# Nanobody design against a DNA alkylation repair enzyme

The target is a DNA alkylation repair enzyme from Lactobacillaceae.

Target sequence: MLLNLKELNWSKSDYEKFLTELESMSDPKYRERAVKIIVTAYPVIGISMSELRAIGKEISQGNPKEFLSIVGTENYEVVIIQAYVISNMKLTLTEFTSYCDEYLSKSNSWATCDMVIHFKQVLKYRDEFLNTIKSYLNSDNPWLQRSGLVFLLKFYNTAGYTDEILELATSIKSDEYYVQMGQAWLYAVIFPHDQERIYQIIAKEPQSKLAKLTVRKIKSLRHTNDDEKECLTAIIKK

Starting nanobody, numbered sequentially along the chain: QVQLQESGGGLVQPGGSLRLSCAASGTIDHFSELGWYRQAPGKERELVASIDFFEEEDYAESVEGRFTISRDNVKNTLYLQMNSLKPEDTAMYYCRDSFYDSWGQGTQVTVSS

This is the structural model for those sequences.
């Protein structure tokens, strides 16, 4: 990167030069694979996640609010960089919520949704931000629904919230694959802490796609033993 | 489906280093965590290290600070750099794709004086 990102005031000219430099960072072999995995309507340049993380961190050390006021949707990578910038900022609840809403309005892929795992600001505002998460879960937009589930599984998987997040997750009735995978992922991270409730949830509709996805995801966990795998398999075969 | 092939194992003295490689062929899913597992004789397989799509790393407590997982997205290859090796690191090391539950054949690491 030839630009000194910390020094930019993010004029329109600065942003256009930034977009040009991002294009020069393309790796065509990585782009070819990334396009198959990410599945987004945005153009993909083909820049690694570690490079995007470093760019976002450097921007956050300069004038991040000016960047956030001008960043668009010209390609997938600028949307990811926007999330990394947000994740490195110290923000009030109001500022954080506003930046989350704007960022998620651009999300059109599992990869952009799941960037919220980096928004550690939630830990400071857990009780208050839960209302915003509930609004995402109640949206007609499956990418907002998924993002809400990812916030819950990342930041609310604690003893004080388990009952509430399970109630929220089980209330979602969606045929969307990435929403169902978000539900399955949430159930999977709870499984080590509350196996009996997860067994009960699976057993309610053991032939459903969601139950089968949940079992597959739990079996993939590094701590799931052979007895647990056999029990899970037996439940969905009934 | 993904096929995995490990290499780089061997015999090393305590305190030595080895670098394991895992070549991946076929399709890797966006939900795949790639990881290194190990199994000593008579014991269960255990996680050593994993890396996800966002290149976020996770390590077993017993190896943290000594081992480093990495991924070359161009070559589609997973690596494990093992430093400060101890006799208890002796095991067969396996590469795994979590989404497909696919395993390589394994590569032996033996740490003995």
């Amino acid at each position: 990167m030839l630009l000194n990102l910390k020094e930019l005031n993010w004029s329109k000219s600065d942003y256009e030069k930034f977009l040009t430099e991002l294009e020069s960072m393309s790796d065509p072999k990585y782009r070819e694979r990334a396009v198959k995995i990410i599945v987004t309507a945005y153009p993909v340049i083909g820049i690694s996640m570690s490079e995007l993380r470093a760019i976002g961190k450097e921007i956050s050390q300069g004038n991040p609010k000016e960047f956030l006021s001008i960043v668009g949707t010209e390609n997938y990578e600028v949307v990811i960089i926007q999330a990394y910038v947000i994740s490195n900022m110290k923000l009030t609840l109001t500022e954080f919520t506003s930046y989350c809403d704007e960022y998620l309005s651009k999300s059109n892929s599992w990869a952009t949704c799941d960037m919220v795992i980096h928004f550690k600001q939630v830990l400071k505002y857990r009780d208050e931000f839960l209302n915003t998460i509930k609004s995402y879960l109640n949206s007609d937009n499956p990418w907002l629904q998924r993002s809400g589930l990812v916030f819950l599984l990342k930041f609310y998987n604690t003893a004080g919230y388990t009952d509430e997040i399970l109630e929220l997750a089980t209330s979602i009735k969606s045929d969307e694959y990435y929403v169902q995978m978000g539900q399955a992922w949430l159930y999977a991270v709870i499984f080590p802490h509350d196996q009996e409730r997860i067994y009960q949830i699976i057993a309610k509709e053991p032939q459903s796609k969601l139950a089968k996805l949940t079992v597959r995801k739990i079996k993939s966990l590094r701590h799931t033993n052979d007895d647990e795998k056999e029990c899970l398999t037996a439940i969905i075969k009934k | 489906q993904v096929q995995l092939q490990e290499s780089g194992g061997g015999l090393v003295q305590p305190g030595g280093s080895l670098r394991l490689s895992c070549a991946a062929s076929g399709t890797i899913d966006h939900f795949s965590e790639l990881g290194w597992y190990r199994q000593a004789p008579g014991k269960e397989r255990e996680l050593v290290a994993s890396i996800d799509f966002f290149e976020e790393e996770d390590y077993a407590e017993s190896v943290e600070g000594r081992f480093t997982i990495s991924r070359d997205n161009v070559k589609n290859t997973l690596y494990l750099q093992m430093n400060s090796l101890k006799p208890e690191d002796t095991a067969m090391y396996y590469c795994r794709d979590s989404f497909y539950d696919s395993w390589g054949q394994g590569t032996q690491v033996t740490v003995s004086s």

All structures and outcomes here are computed, and none has been confirmed by experiment.

1. True or false: isoleucine in place of the binder's His30, arginine in place of Phe54 and aspartate in place of Phe99 together strengthen binding? False; predicted binding gets weaker, and the start remains the parent sequence. In that parent, Phe54 of CDR2 lies against target Met49, Trp110, Ala111, Asp114, Met115 and Ile117. His30 of CDR1 meets target Trp110 and Tyr178, and Phe99 of CDR3 meets target Arg216. The variant cannot be placed reliably. Arginine may suit that mostly nonpolar patch poorly, but any of the changes could contribute.

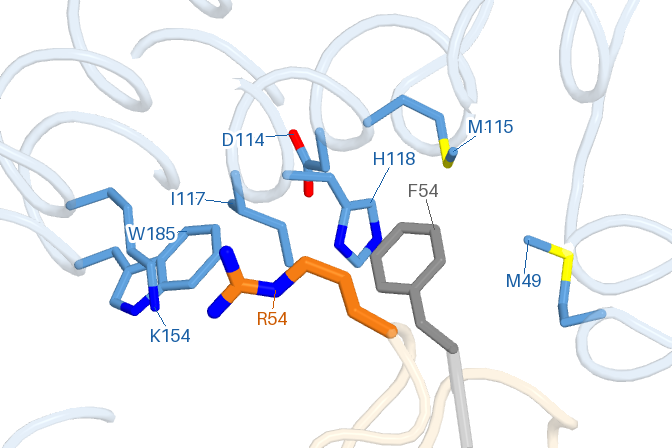
Arginine (orange) in place of Phe54 (gray), overlaid on the parent's pose, with target residues including Met49, Met115 and Ile117 in blue. Each close-up shows one of several predicted models, with close polar atoms joined by dashes; the text follows the consensus of the predictions, so the two can differ.

2. Does aspartate in place of the binder's Glu56 damage binding? It doesn't; predicted binding improves, and this variant becomes the parent sequence. The CDR2 residue keeps its salt bridge to target Arg53 and adds a hydrogen bond to its contact with target His118, although binder Phe54 loses touch with target Trp110. The shorter side chain probably positions the same charge better between two partners.

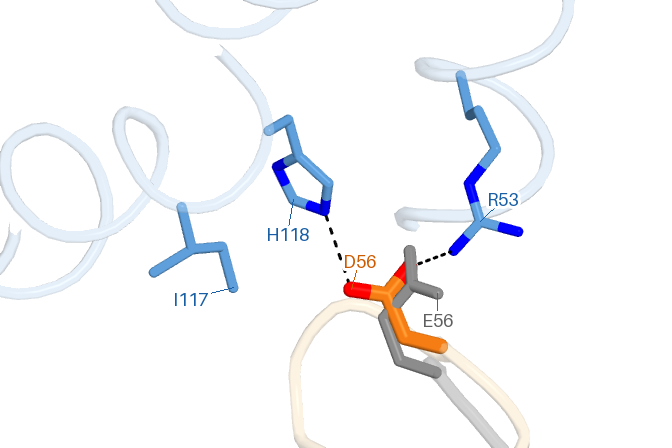
Aspartate in place of Glu56, beside target Arg53, Ile117 and His118.

3. Does glutamine in place of the binder's Ser98 leave the target more firmly bound? No, far less firmly in the prediction, so serine stays. This CDR3 residue only grazes target Ser220, and with glutamine no dependable binding arrangement emerges. There may be little room for a longer side chain, though so light a contact does not explain so large a loss.

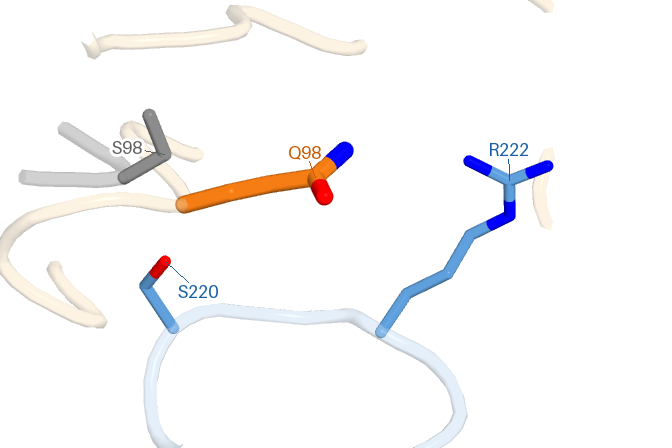
Glutamine in place of Ser98, near target Ser220 and Arg222.

4. Is the interaction likely to be reinforced by tyrosine in place of the binder's Asp29? Yes, it is predicted to be reinforced, and Tyr29 joins Asp56 in the parent sequence. Aspartate at this CDR1 position hardly reaches target Tyr177, whereas tyrosine hydrogen-bonds to it. Binder His30 also gains contact with target Ile37, and binder Phe31 with target Trp110 and Tyr178, suggesting that the loop as a whole settles closer.

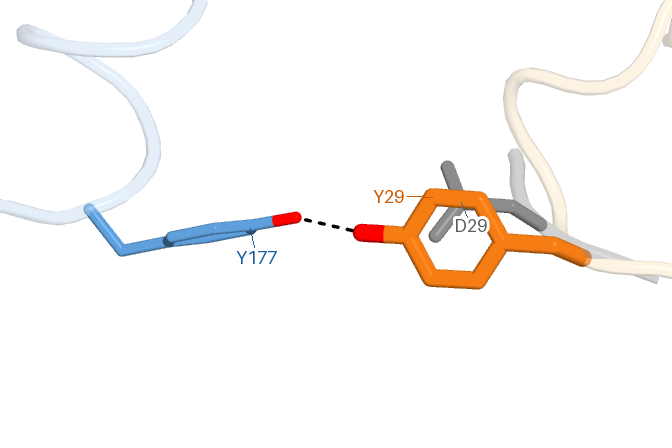
Tyrosine in place of Asp29, with target Tyr177.

5. True or false: threonine in place of the binder's Glu55 strengthens binding? False; modelled binding is much weaker, and the change is dropped. Glu55 in CDR2 rests against target Met49 and Ser50, hydrogen-bonding to Ser50 and the Met49 backbone, while its own backbone bonds to target Arg53. The variant's position is uncertain, but short, branched, uncharged threonine probably cannot reproduce this network.

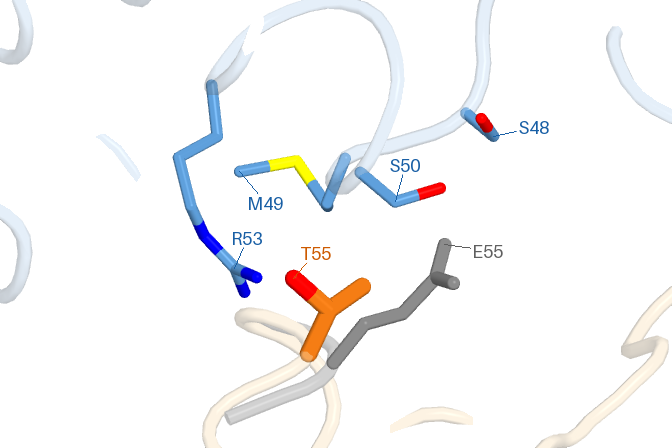
Threonine in place of Glu55, overlaid on the parent's pose near target Ser48, Met49, Ser50 and Arg53.

6. Does tyrosine in place of the binder's Phe53 harm binding? It does; predicted binding suffers badly, and phenylalanine is kept. This CDR2 ring sits against target Ile37, Ile38, Met49 and Trp110, and tyrosine retains all but Ile38. Its added hydroxyl may be costly to bury among nonpolar groups, or may push the ring out of position.

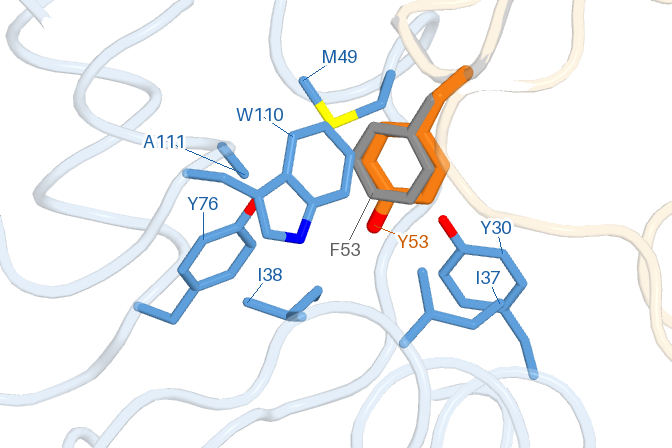
Tyrosine in place of Phe53, among target residues including Ile37, Ile38, Met49 and Trp110.

7. With methionine in place of the binder's Phe31, is the target held more firmly? No, about as firmly by computation, and the parent sequence stands. Methionine preserves this CDR1 position's contacts with target Trp110 and Tyr178 but gives up those with Arg146 and Met181. A flexible hydrophobic side chain seems able to stand in for the ring.

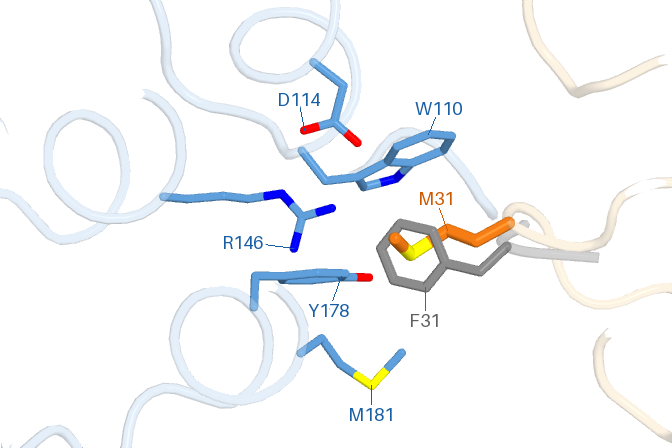
Methionine in place of Phe31, with target Trp110, Arg146, Tyr178 and Met181.

8. Is the interaction likely to be reinforced by threonine in place of both Asp58 and Arg96 of the binder, with proline in place of Phe99? No, it is predicted to be severely undermined, and none is kept. Position 58 in CDR2 loses its salt bridge to target Arg222. In CDR3, Thr96 removes a positive charge near target Lys229 but makes no lasting contact, and Pro99 leaves target Arg216 to skim Ser220 and Leu221. Binder Tyr37 gains contact with target Arg222, while binder Tyr29 loses its bond to target Tyr177. The combined losses presumably outweigh any relief of repulsion.

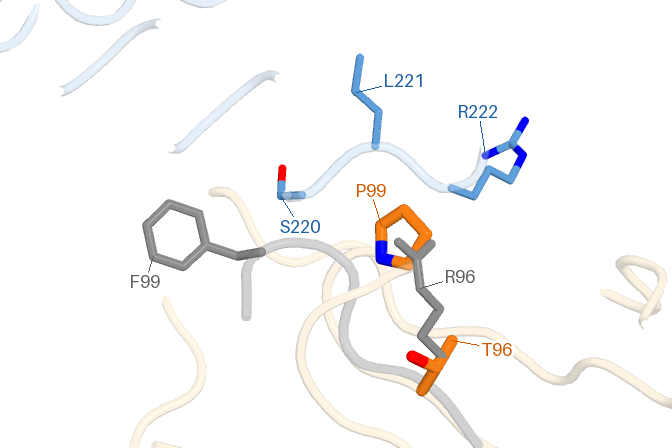
Proline in place of Phe99 and threonine in place of Arg96, with the parent overlaid on the variant's pose near target Ser220, Leu221 and Arg222.

9. True or false: serine in place of the binder's Tyr29, glutamine in place of Phe54 and valine in place of Arg96 strengthen binding? False; binding is expected to be far weaker, and the parent sequence is retained. The variant has no trustworthy placement. It removes the tyrosine that bonds to target Tyr177, the arginine near target Lys229, and the ring that covers target Met49, Met115, Ile117 and their neighbors. Losing that ring is a plausible cause, but is not tested alone.

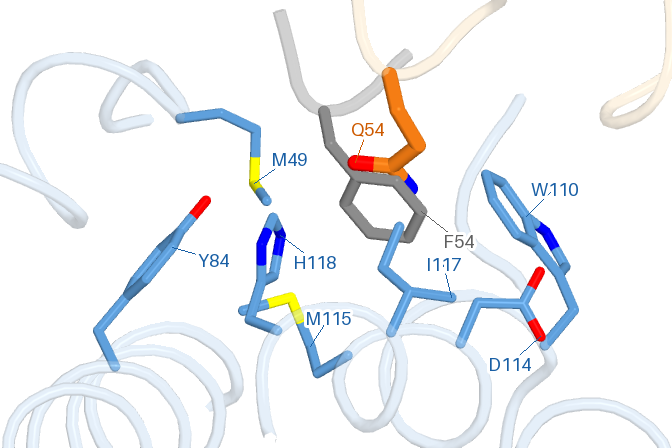
Glutamine in place of Phe54, with target residues including Met49, Met115, Ile117 and His118.

10. Is binding damaged by tryptophan in place of the binder's Phe53, aspartate in place of Ser98 and leucine in place of Asp101? It is; computed binding falls sharply, and the variant is set aside. Trp53 gains target Ala34 but loses Met49, and Asp98 only brushes target Ser220, against which serine rests in the parent. Leu101 in CDR3 trades a salt bridge with target Lys229 for contact with Lys219 and Ser220. The new contacts apparently fail to repay the lost ones.

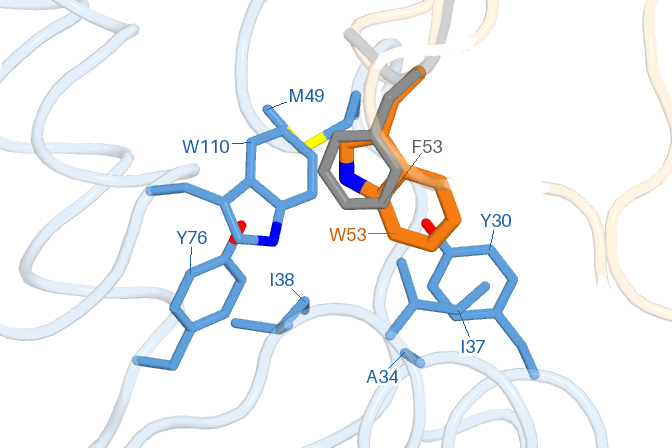
Tryptophan in place of Phe53, with target residues including Ala34, Ile37, Ile38, Met49 and Trp110.

11. Would leucine in place of the binder's Tyr29, with tryptophan in place of both Glu55 and Phe99, grip the target more firmly? No, the predicted grip is much looser, and nothing is carried forward. The variant cannot be positioned with confidence. Leucine's side chain cannot hydrogen-bond to target Tyr177, Trp55 lacks the carboxylate suited to target Ser50, and Trp99 adds bulk where phenylalanine meets target Arg216. Given the earlier threonine result, losing Glu55 may well contribute.

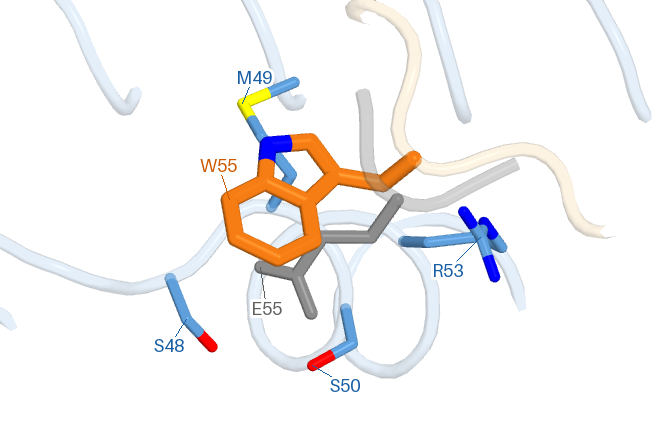
Tryptophan in place of Glu55, overlaid on the parent's pose beside target Ser48, Met49, Ser50 and Arg53.

12. Is the interaction likely to gain from asparagine in place of both Tyr29 and Phe99 of the binder, with lysine in place of Phe31? No, it is greatly weakened in the model, and the parent sequence stays. Asn29 loses the bond to target Tyr177, and Asn99 scarcely reaches target Arg216. Lys31 keeps target Met181 but loses Trp110, Arg146 and Tyr178. Exchanging these rings for polar side chains probably strips away too much packing at once.

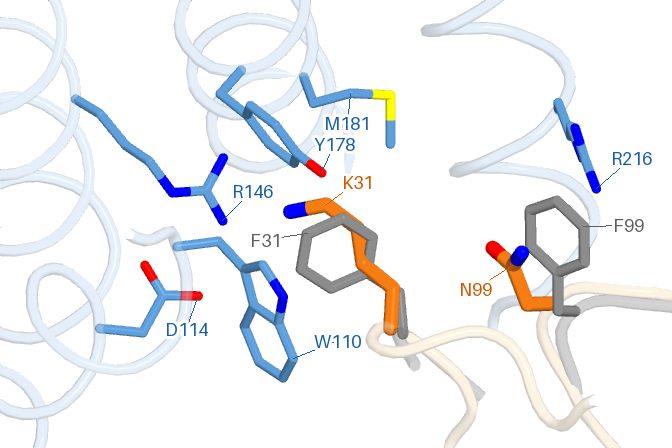
Lysine in place of Phe31 and asparagine in place of Phe99, with target Trp110, Arg146, Tyr178, Met181 and Arg216.

13. True or false: proline in place of the binder's Phe31, phenylalanine in place of Asp58 and leucine in place of Tyr100 strengthen binding? True; predicted binding improves, and all three enter the parent sequence. Pro31 keeps target Trp110 and gains Ile37, leaving Arg146, Tyr178 and Met181. Phe58 makes only glancing contact with target Arg222, but binder Glu33 takes over the salt bridge. Position 100 in CDR3 has no persistent contact before or after. Binder Tyr29 moves from target Tyr177 to Lys36, binder His30 leaves target Ile37 and Trp110, and binder Arg96 bonds to the backbone of target Leu221. The gain may come from this rearrangement, and no single change can claim it.

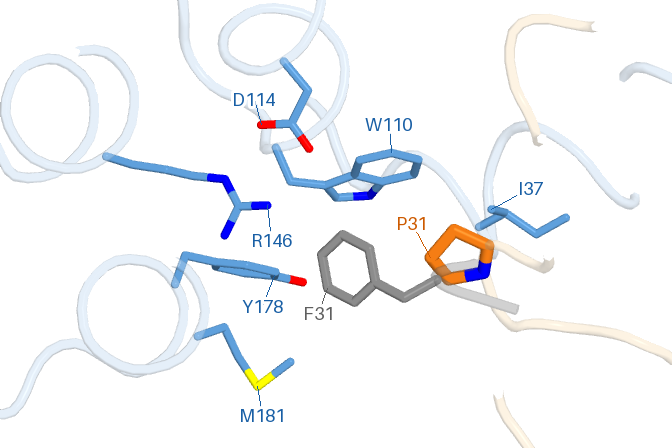
Proline in place of Phe31, with target Ile37, Trp110, Arg146, Tyr178 and Met181.

14. Does glutamate in place of both Ile28 and Phe53 of the binder, with serine in place of Pro31, impair binding? It does; predicted binding suffers heavily, and the changes are discarded. In the parent, Ile28 of CDR1 lightly touches target Arg33 and Ile37, while Pro31 and Phe53 share target Ile37 and Trp110. No reliable complex emerges for the variant. Charged and polar groups are probably a poor match for this hydrophobic surface.

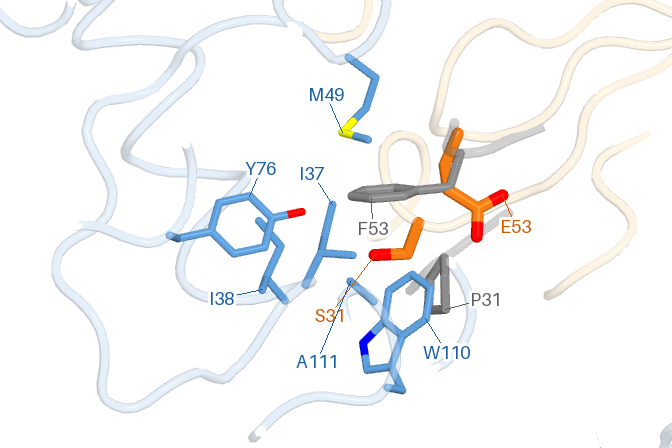
Glutamate in place of Phe53 and serine in place of Pro31, overlaid on the parent's pose near target Ile37, Ile38, Met49 and Trp110.

The best design overall is variant 13, which differs from the start by Tyr29, Pro31, Asp56, Phe58 and Leu100. It is predicted to bind far better than the start, with moderate confidence in the modelled interface.

Final sequence: QVQLQESGGGLVQPGGSLRLSCAASGTIYHPSELGWYRQAPGKERELVASIDFFEDEFYAESVEGRFTISRDNVKNTLYLQMNSLKPEDTAMYYCRDSFLDSWGQGTQVTVSS

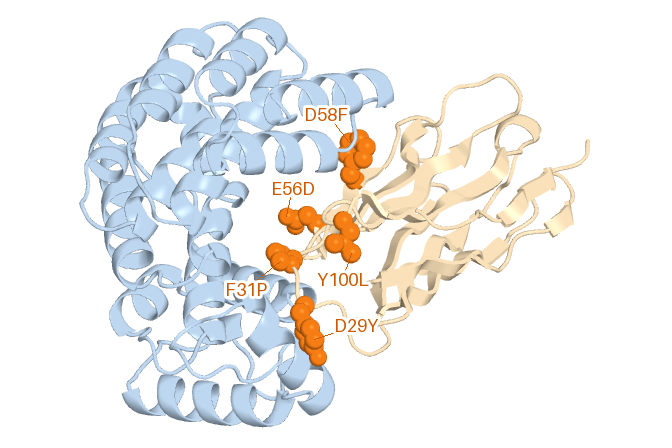
The final complex, with the target pale blue, the binder pale orange and side chains that differ from the start as orange spheres.

The predictions favor a binder whose CDR2 pairs hydrophobic rings with acidic side chains. Phe53 covers target Ile37, Ile38, Met49 and Trp110, and Phe54 covers the patch around target Met115 and Ile117. Glu55 hydrogen-bonds to target Met49 and Ser50, and aspartate is preferred to glutamate at position 56, facing target Arg53 and His118.

In CDR1, they favor tyrosine over aspartate at position 29 and accept a nonpolar residue at 31 against target Trp110. Acidic partners for the target's basic residues also feature: binder Glu33 or Asp58 for Arg222, and binder Asp101 for Lys229. In CDR3, a small serine at 98 fits beside target Ser220, while Arg96 bonds to the nearby target backbone.

The clearest things to avoid are tyrosine at 53, threonine at 55 and glutamine at 98, each of which alone causes a large predicted loss. Polar replacements for Phe54 and changes to Arg96 or Phe99 also look unfavorable, though that evidence comes only from combined changes.